A binding site built mostly from helices is an awkward chemical problem, because their backbone groups are largely occupied with each other. A binder has to work mainly with side chains, covering the greasy ones without stranding charged neighbors away from water. The target here was prephenate dehydrogenase from Gammaproteobacteria, possibly just one domain of it, and the binder was a nanobody (VHH).

Target sequence: MNDTQRQTVLAHLRDSLKAAYQQALDADTRLDALASENLAQFESVLKTGSGFTVEAVRFKPYVEELGQDLVALEASEAFAADLEPLARKLALLLQTLARFKATA

Starting nanobody: QVQLVESGGGVVQPGRSLRLSCAASGFTFGSFEMGWYRQAPGKQRELVASIITSYDLIAYADSVKGRFTISRDNSKNTMYLQMNSLKPEDTAVYYCAKRDPENWSPDFTYWGQGTQVTVSS

In silico complex, binder last:
Amino acid sequence: MNDTQRQTVLAHLRDSLKAAYQQALDADTRLDALASENLAQFESVLKTGSGFTVEAVRFKPYVEELGQDLVALEASEAFAADLEPLARKLALLLQTLARFKATA
Amino acid sequence: QVQLVESGGGVVQPGRSLRLSCAASGFTFGSFEMGWYRQAPGKQRELVASIITSYDLIAYADSVKGRFTISRDNSKNTMYLQMNSLKPEDTAVYYCAKRDPENWSPDFTYWGQGTQVTVSS
Repeated sequence: MNDTQRQTVLAHLRDSLKAAYQQALDADTRLDALASENLAQFESVLKTGSGFTVEAVRFKPYVEELGQDLVALEASEAFAADLEPLARKLALLLQTLARFKATA
Repeated sequence: QVQLVESGGGVVQPGRSLRLSCAASGFTFGSFEMGWYRQAPGKQRELVASIITSYDLIAYADSVKGRFTISRDNSKNTMYLQMNSLKPEDTAVYYCAKRDPENWSPDFTYWGQGTQVTVSS
């Protein structure tokens, strides 16, 4: 992958991550409201096996981990290999956020 | 010990601008969430803008999009809120806040004392 191709991929990931952050803020606002109205149990918003190292009861921490992953990817000597797990984690987070919005 | 001190509030006419500052001490800016909240008289505290400083992840409440801009200066350990086209409904006490990076609690852990912004003719 040449430098132009790398920068195009990185730009797309940055745009997707910015969108994910706004969606996570909206979702976490709803979760905060639900918690204040109920004695709801707190479970991680992504299940084990997600590929994320963080386990959190809110969405924003997962966006933070992906941000750190993206910084690491920009400096990576194994770009394609490091891209694959990042893209999979981002896709899962976006899918989970979309499902939460549809059912909340 | 973490401290957050807001400044830059005041009384201004509608349509004018103000710039708020949040001077931070007791930590170095890093990969964690900070934000601006406001509380109008008789209302609940509401989010205005937030930032996760890794990779400039920024979000705004709908009521301020296009008018307010959050930013930071890492060399001064200071976060800013540029407020343009101010309206009477922006009248509130404005607070800066920081989340604990070690514990992703749903609540912000640290709050400043607040700075008053009053928009009236």

Nothing was measured: all structures were computed, and each effect on binding reflects how a prediction judged the interface. Residues are numbered sequentially along each chain, with no antibody numbering scheme.

The first design combined Glu33Tyr in the nanobody's CDR1 with Arg99Asp in CDR3. Neither old residue had assignable contacts, since the starting nanobody could not be placed reliably on the target. The pair underperformed the start in silico and was dropped. Its placement was also uncertain, leaving no structural explanation.

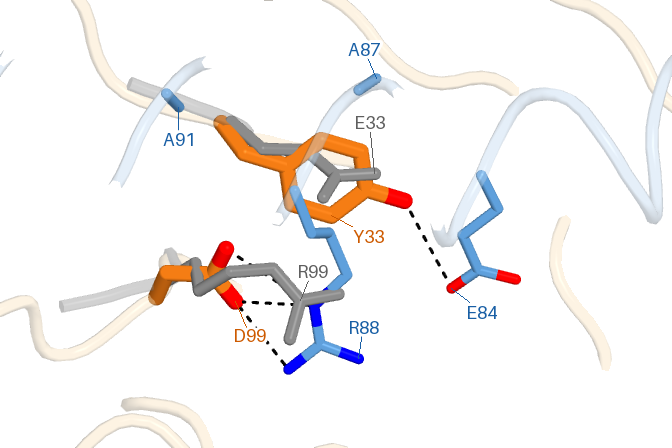
Glu33Tyr and Arg99Asp, with the old binder overlaid on the new pose, old side chains in gray, new ones in orange, and target Glu84, Ala87, Arg88 and Ala91 in blue. Throughout, dashed lines are the polar contacts of just the one model drawn; the text goes by what most predictions agree on, which may be fewer bonds.

Next came Tyr55Ile in CDR2, again made on the start, so the tyrosine's partners were unknown. This swap was predicted to improve binding and gave the best design so far. The nanobody now had a credible pose, with Ile55 against target Gly67. Glycine leaves a shallow hollow on a helix face, which a compact hydrophobic side chain could plausibly cover.

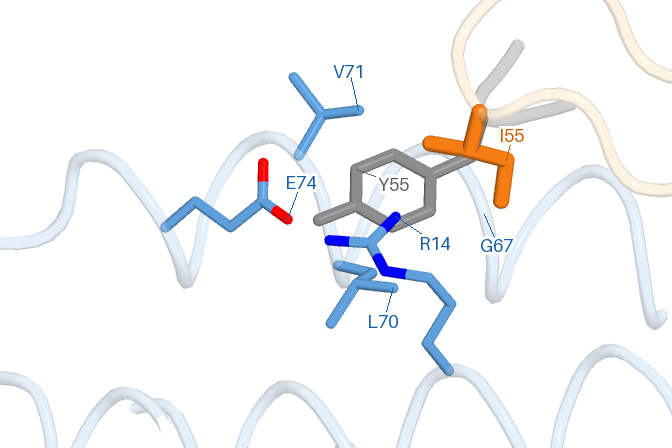
Tyr55Ile beside target Arg14, Gly67, Leu70, Val71 and Glu74.

With Ile55 carried forward, Ala59Asn changed a CDR2 residue whose methyl group nestled among target Tyr21, Gln22 and Leu25. It was predicted to destabilize the complex severely. No dependable pose remained, and the likely reason is that this snug spot could not accommodate a larger, polar amide.

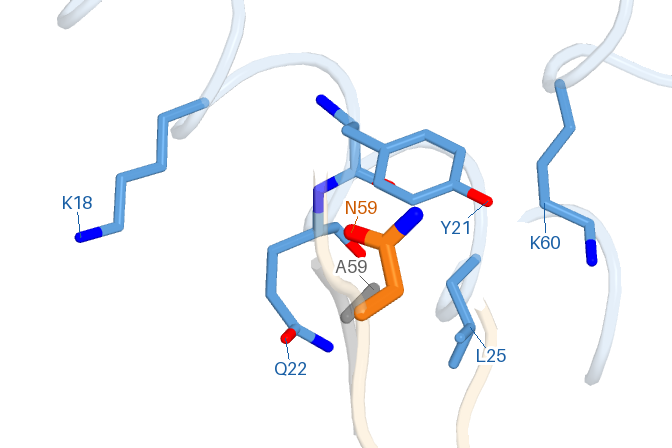
Ala59Asn overlaid on the earlier pose, near target Tyr21, Gln22 and Leu25.

Ala59Gln replaced the same alanine, together with Pro101His in CDR3, where the proline only grazed target Glu64. This design fell far short of the Ile55 design in silico and could not be positioned with confidence. Crowding at 59 would fit the asparagine result, although the histidine may have contributed. Both original residues stayed.

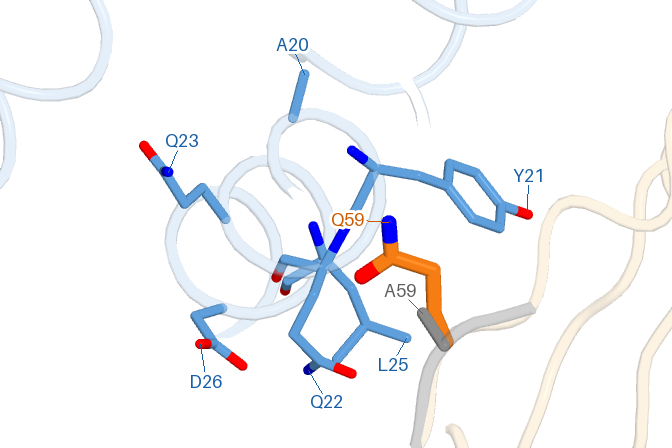
Ala59Gln superimposed on the earlier pose, with target Tyr21, Gln22, Leu25 and Asp26.

Ile58Thr altered the neighboring CDR2 position, which made only glancing contact with target Tyr21. The swap was predicted to stabilize the complex greatly and was kept. Thr58 merely brushed target Tyr21 and Gln22, while binder Glu33 gained packing against target Glu64. The loop may have settled differently, but these contacts do not explain so large a gain.

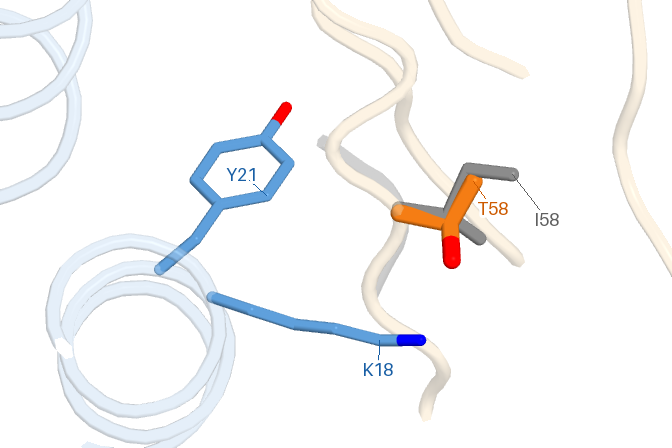
Ile58Thr next to target Lys18 and Tyr21.

On that background, Ile52Leu in CDR2 was paired with Trp104Thr in CDR3. Ile52 had rested on target Tyr21, Val63 and Glu64, and Trp104 on Val54, Pro61 and Glu64. The pair outperformed the best design so far in silico and replaced it. Leu52 kept all three partners and added a backbone hydrogen bond to Tyr21, whereas Thr104 retained only Val54. Elsewhere, binder Ile55 reached target Leu70, binder Ser31 left target Gln68, and binder Glu33 lost its packing and backbone hydrogen bond with target Glu64. Perhaps CDR2 seated better with a reshaped side chain or a less bulky CDR3, but neither swap can take sole credit.

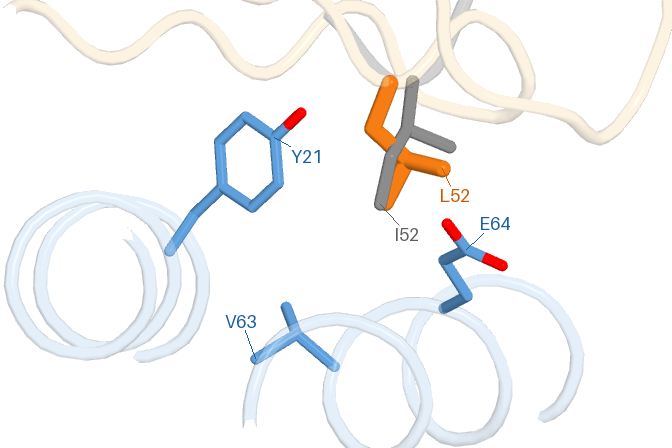
Ile52Leu among target Tyr21, Val63 and Glu64.

Phe108Pro and Thr109Asp then changed two CDR3 residues that had no lasting contact with the target. Together they were predicted to improve binding, and both were carried forward. The new residues made no steady contact either, but binder Thr104 now lay against target Ala56, and binder Pro106 against target Val57. That suggests an indirect effect on loop shape. Proline restricts the backbone, though the aspartate could have mattered as much.

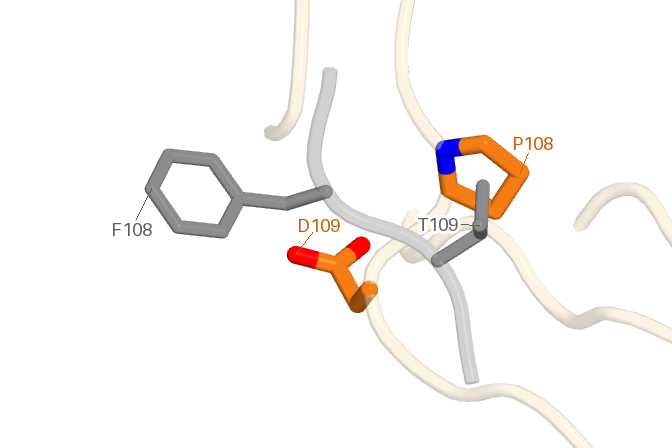
Phe108Pro and Thr109Asp, with no target residue near enough to be drawn.

Arg99Lys exchanged one positive side chain for another where the arginine just reached target Glu64. Predicted binding was essentially unchanged, so arginine stayed. Lys99 had no consistent partner, while binder Thr104 picked up target Pro61 and binder Pro106 let go of target Val57. The arginine's marginal contact apparently contributed little.

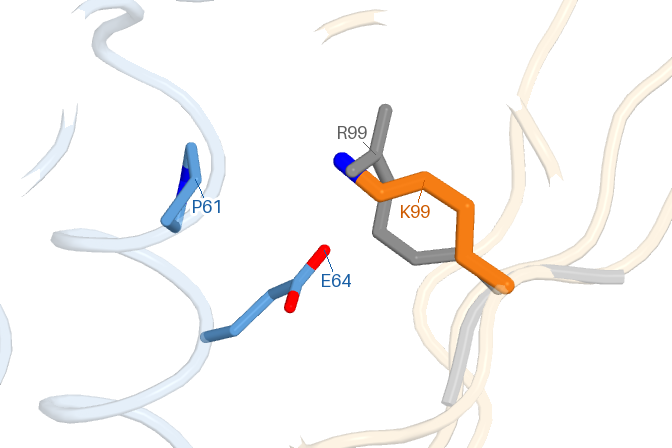
Arg99Lys near target Pro61 and Glu64.

Thr58Leu revisited the CDR2 position where threonine now lightly touched target Tyr21. The design performed about level with the best design so far in silico, and Thr58 was retained. Leucine skimmed target Tyr21 and Gln22. Because a hydrophobic residue served as well as threonine, the earlier gain is hard to attribute to the hydroxyl group. Isoleucine's particular shape may have been the liability.

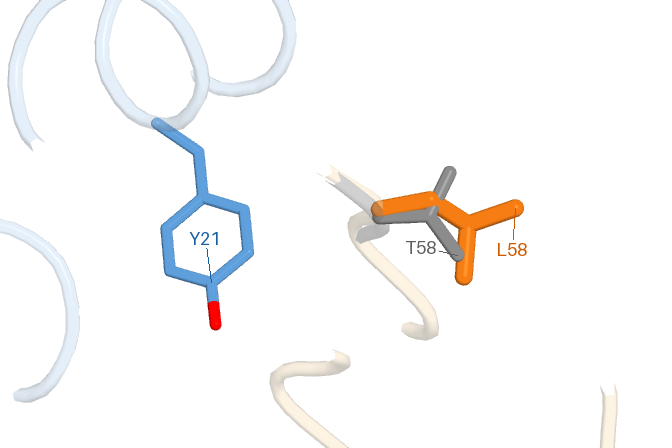
Thr58Leu alongside target Tyr21.

Ile55Tyr put the starting residue back. By now Ile55 lay against target Leu17, Gly67 and Leu70 and made a backbone hydrogen bond to Arg14. The swap was predicted to impair binding and was not kept. Tyrosine contacted target Arg14, Leu70, Val71 and Glu74, hydrogen bonding to Glu74 and to the backbone of Leu70 and Val71. It no longer covered Leu17 or Gly67, however. That close nonpolar fit was probably worth more than hydrogen bonds that must compete with water.

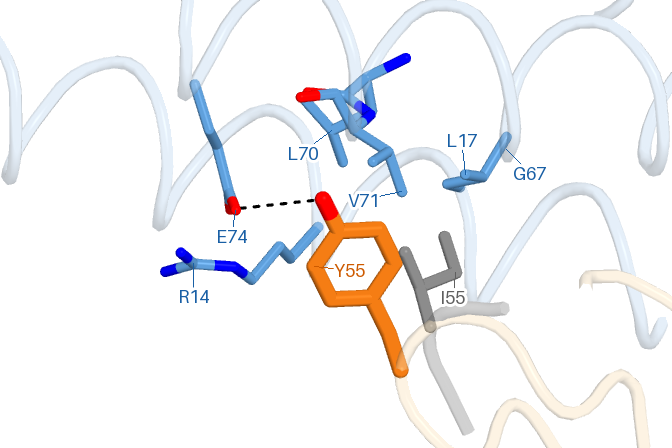
Ile55Tyr with target Arg14, Leu17, Gly67, Leu70, Val71 and Glu74.

Another design combined Glu33Tyr with Arg99Trp. Glu33 had leaned on target Tyr21 and Lys60, forming a hydrogen bond with the first and a salt bridge with the second, while Arg99 grazed target Glu64. A large destabilization of the complex was predicted, and no trustworthy pose emerged. Losing the glutamate's polar pairing is a reasonable explanation, but the bulk of either aromatic ring could also have been responsible.

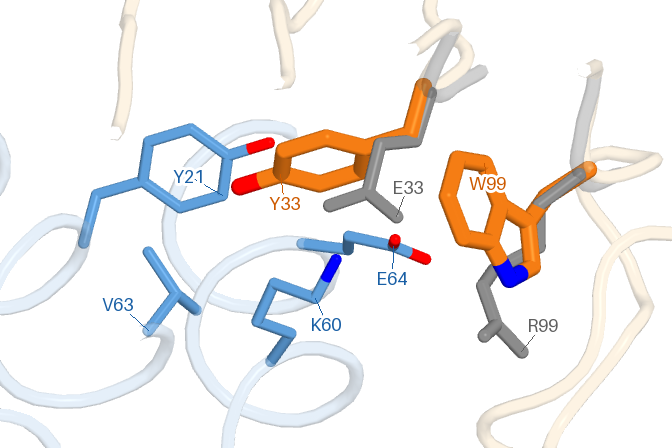
Glu33Tyr and Arg99Trp overlaid on the earlier pose, by target Tyr21, Lys60, Val63 and Glu64.

Ser50Met replaced a small CDR2 residue that hydrogen bonded to target Tyr21. It underperformed in silico, so serine remained. The nanobody adopted a different pose, with Met50 faintly touching target Leu34, Asn38 and Phe42. Methionine lacks the hydroxyl and needs more room, so it probably did not fit the original arrangement around Tyr21.

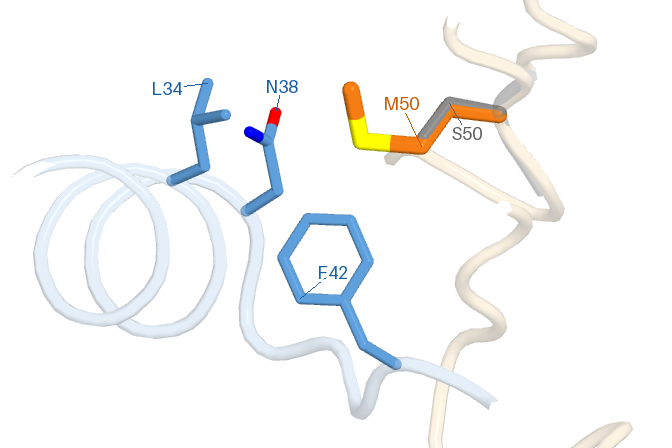
Ser50Met near target Leu34, Asn38 and Phe42, with the old binder overlaid on the new pose.

Ala59Ser was then tried with Thr104Lys. The alanine still sat among target Tyr21, Gln22 and Leu25, and the threonine on target Val54 and Ala56. This pair was predicted to impair binding sharply. Ser59 kept the same neighbors, while Lys104 moved onto target Glu55. Binder Arg99 gained a salt bridge to target Glu64, and binder Pro101 packed there too, but binder Glu33, Leu52 and Ile55 lost their packing on target Tyr21, Val63 and Leu17, respectively. Burying a hydroxyl at 59, putting a charge beside a nonpolar patch at 104, or both may have loosened the center of the interface.

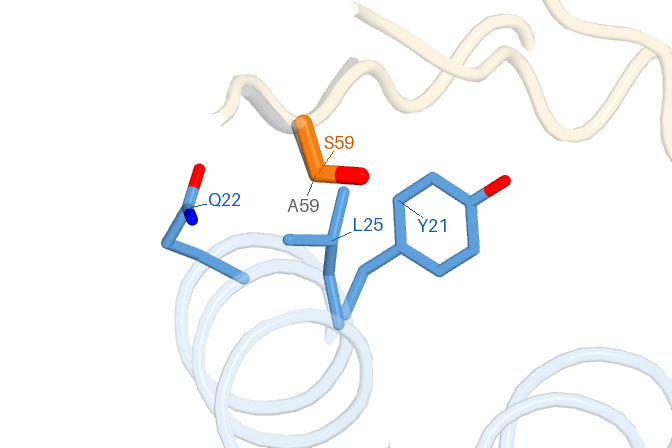
Ala59Ser facing target Tyr21, Gln22 and Leu25.

Leu52Ile came with Thr104Phe. Leu52 had contacted target Tyr21, Val63 and Glu64, with its backbone hydrogen bond to Tyr21, and Thr104 had covered target Val54 and Ala56. The combination was predicted to destabilize the complex and was set aside. Both new side chains kept those packing partners, but the backbone hydrogen bond passed to binder Ile51. Binder Glu33 stopped packing against Tyr21, and binder Ile55 came off target Leu17 and Leu70. Either swap could have shifted how CDR2 sat.

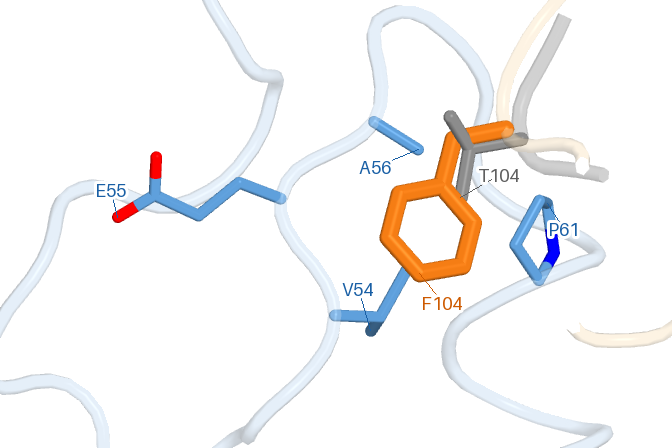
Thr104Phe by target Val54, Glu55, Ala56 and Pro61.

Ser31Asp in CDR1 was combined with Ile55Pro. The serine only brushed target Gln68, whereas the isoleucine covered target Leu17, Gly67 and Leu70 and had its backbone hydrogen bond to Arg14. In silico, this design underperformed by a wide margin, and its pose was unreliable. Proline may have distorted CDR2 and covered less surface, although an added negative charge near the target's acidic residues could also have hurt.

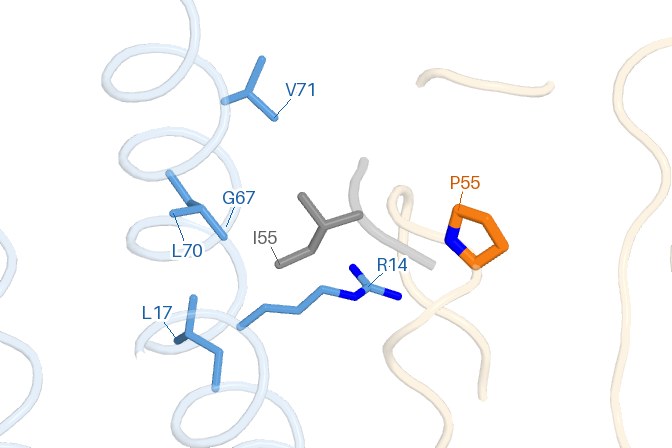
Ile55Pro superimposed on the earlier pose, with target Arg14, Leu17, Gly67 and Leu70.

Ile55Lys changed that same isoleucine, this time alongside Pro101Asn, where the proline lightly touched target Glu64 and Gln68. Binding was predicted to be badly impaired, again without a convincing placement. Lysine would bring a positive charge onto a nonpolar patch beside target Arg14, a plausible penalty, but the loss of proline's rigidity in CDR3 cannot be separated from it.

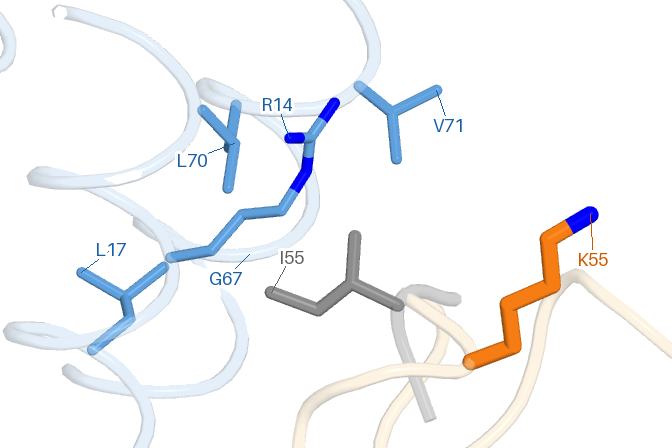
Ile55Lys near target Arg14, Leu17, Gly67, Leu70 and Val71.

Pro101Phe changed only that proline at the edge of target Glu64 and Gln68. It left the predicted stability of the complex about the same and was not adopted. Phe101 spread across target Glu64, Glu65 and Gln68, and binder Arg99 formed a salt bridge with Glu64. Meanwhile, binder Glu33 and Pro106 lost their packing against target Tyr21 and Val57, so gains and losses may have cancelled.

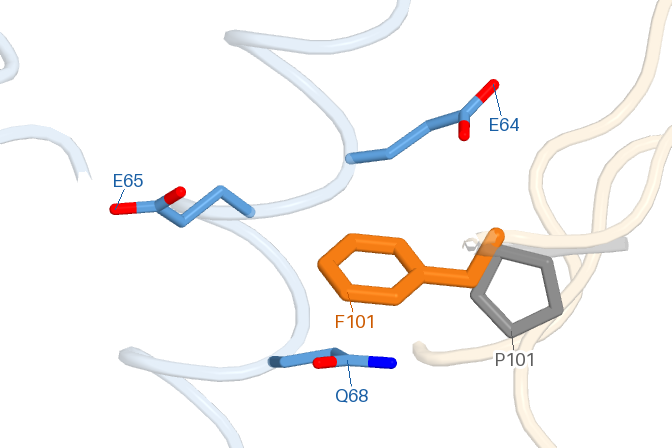
Pro101Phe beside target Glu64, Glu65 and Gln68.

The best design overall carried Ile52Leu, Tyr55Ile, Ile58Thr, Trp104Thr, Phe108Pro and Thr109Asp. It far outperformed the start in silico, and its interface was predicted with confidence.

Final nanobody: QVQLVESGGGVVQPGRSLRLSCAASGFTFGSFEMGWYRQAPGKQRELVASILTSIDLTAYADSVKGRFTISRDNSKNTMYLQMNSLKPEDTAVYYCAKRDPENTSPDPDYWGQGTQVTVSS

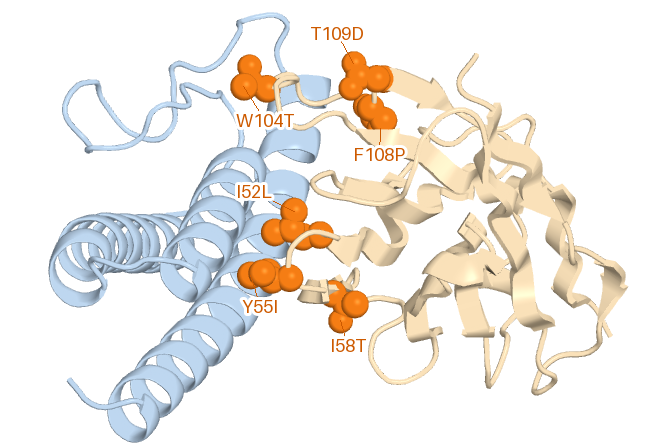
The whole final complex, with the target in pale blue, the binder in pale orange, and side chains that differ from the start as orange spheres.

What the predictions favored was a binder that enclosed target Tyr21, mostly with CDR2. Binder Glu33 and Ser50 supplied hydrogen bonds to that tyrosine, with Glu33 also pairing with target Lys60, while binder Leu52, Leu57 and Ala59 provided nonpolar walls. Position 59 did best with a tiny nonpolar side chain, and position 55 with a compact aliphatic one over target Leu17, Gly67 and Leu70. The framework extended the interface through Leu47 on target Leu25, and through Tyr60 and Lys65 at target Gln22. Binder Asp62 lay near the like charge of target Asp26, a possible liability that went untested.

In CDR3, the favored arrangement laid the modest side chains of Thr104 and Pro106 on the target loop from Val54 to Arg58, apparently helped by the Pro108 and Asp109 pair. There was latitude for threonine or leucine at binder position 58, arginine or lysine at 99, and proline or phenylalanine at 101. The predictions argued against isoleucine at 58, tyrosine at 55, and larger residues at 50 or 59. Less certainly, because those swaps came in pairs, they disfavored proline or lysine at 55, lysine or aromatics at 104, and giving up Glu33. Extra contacts at the rim brought no predicted benefit when packing around target Tyr21 or Leu17 was lost in exchange.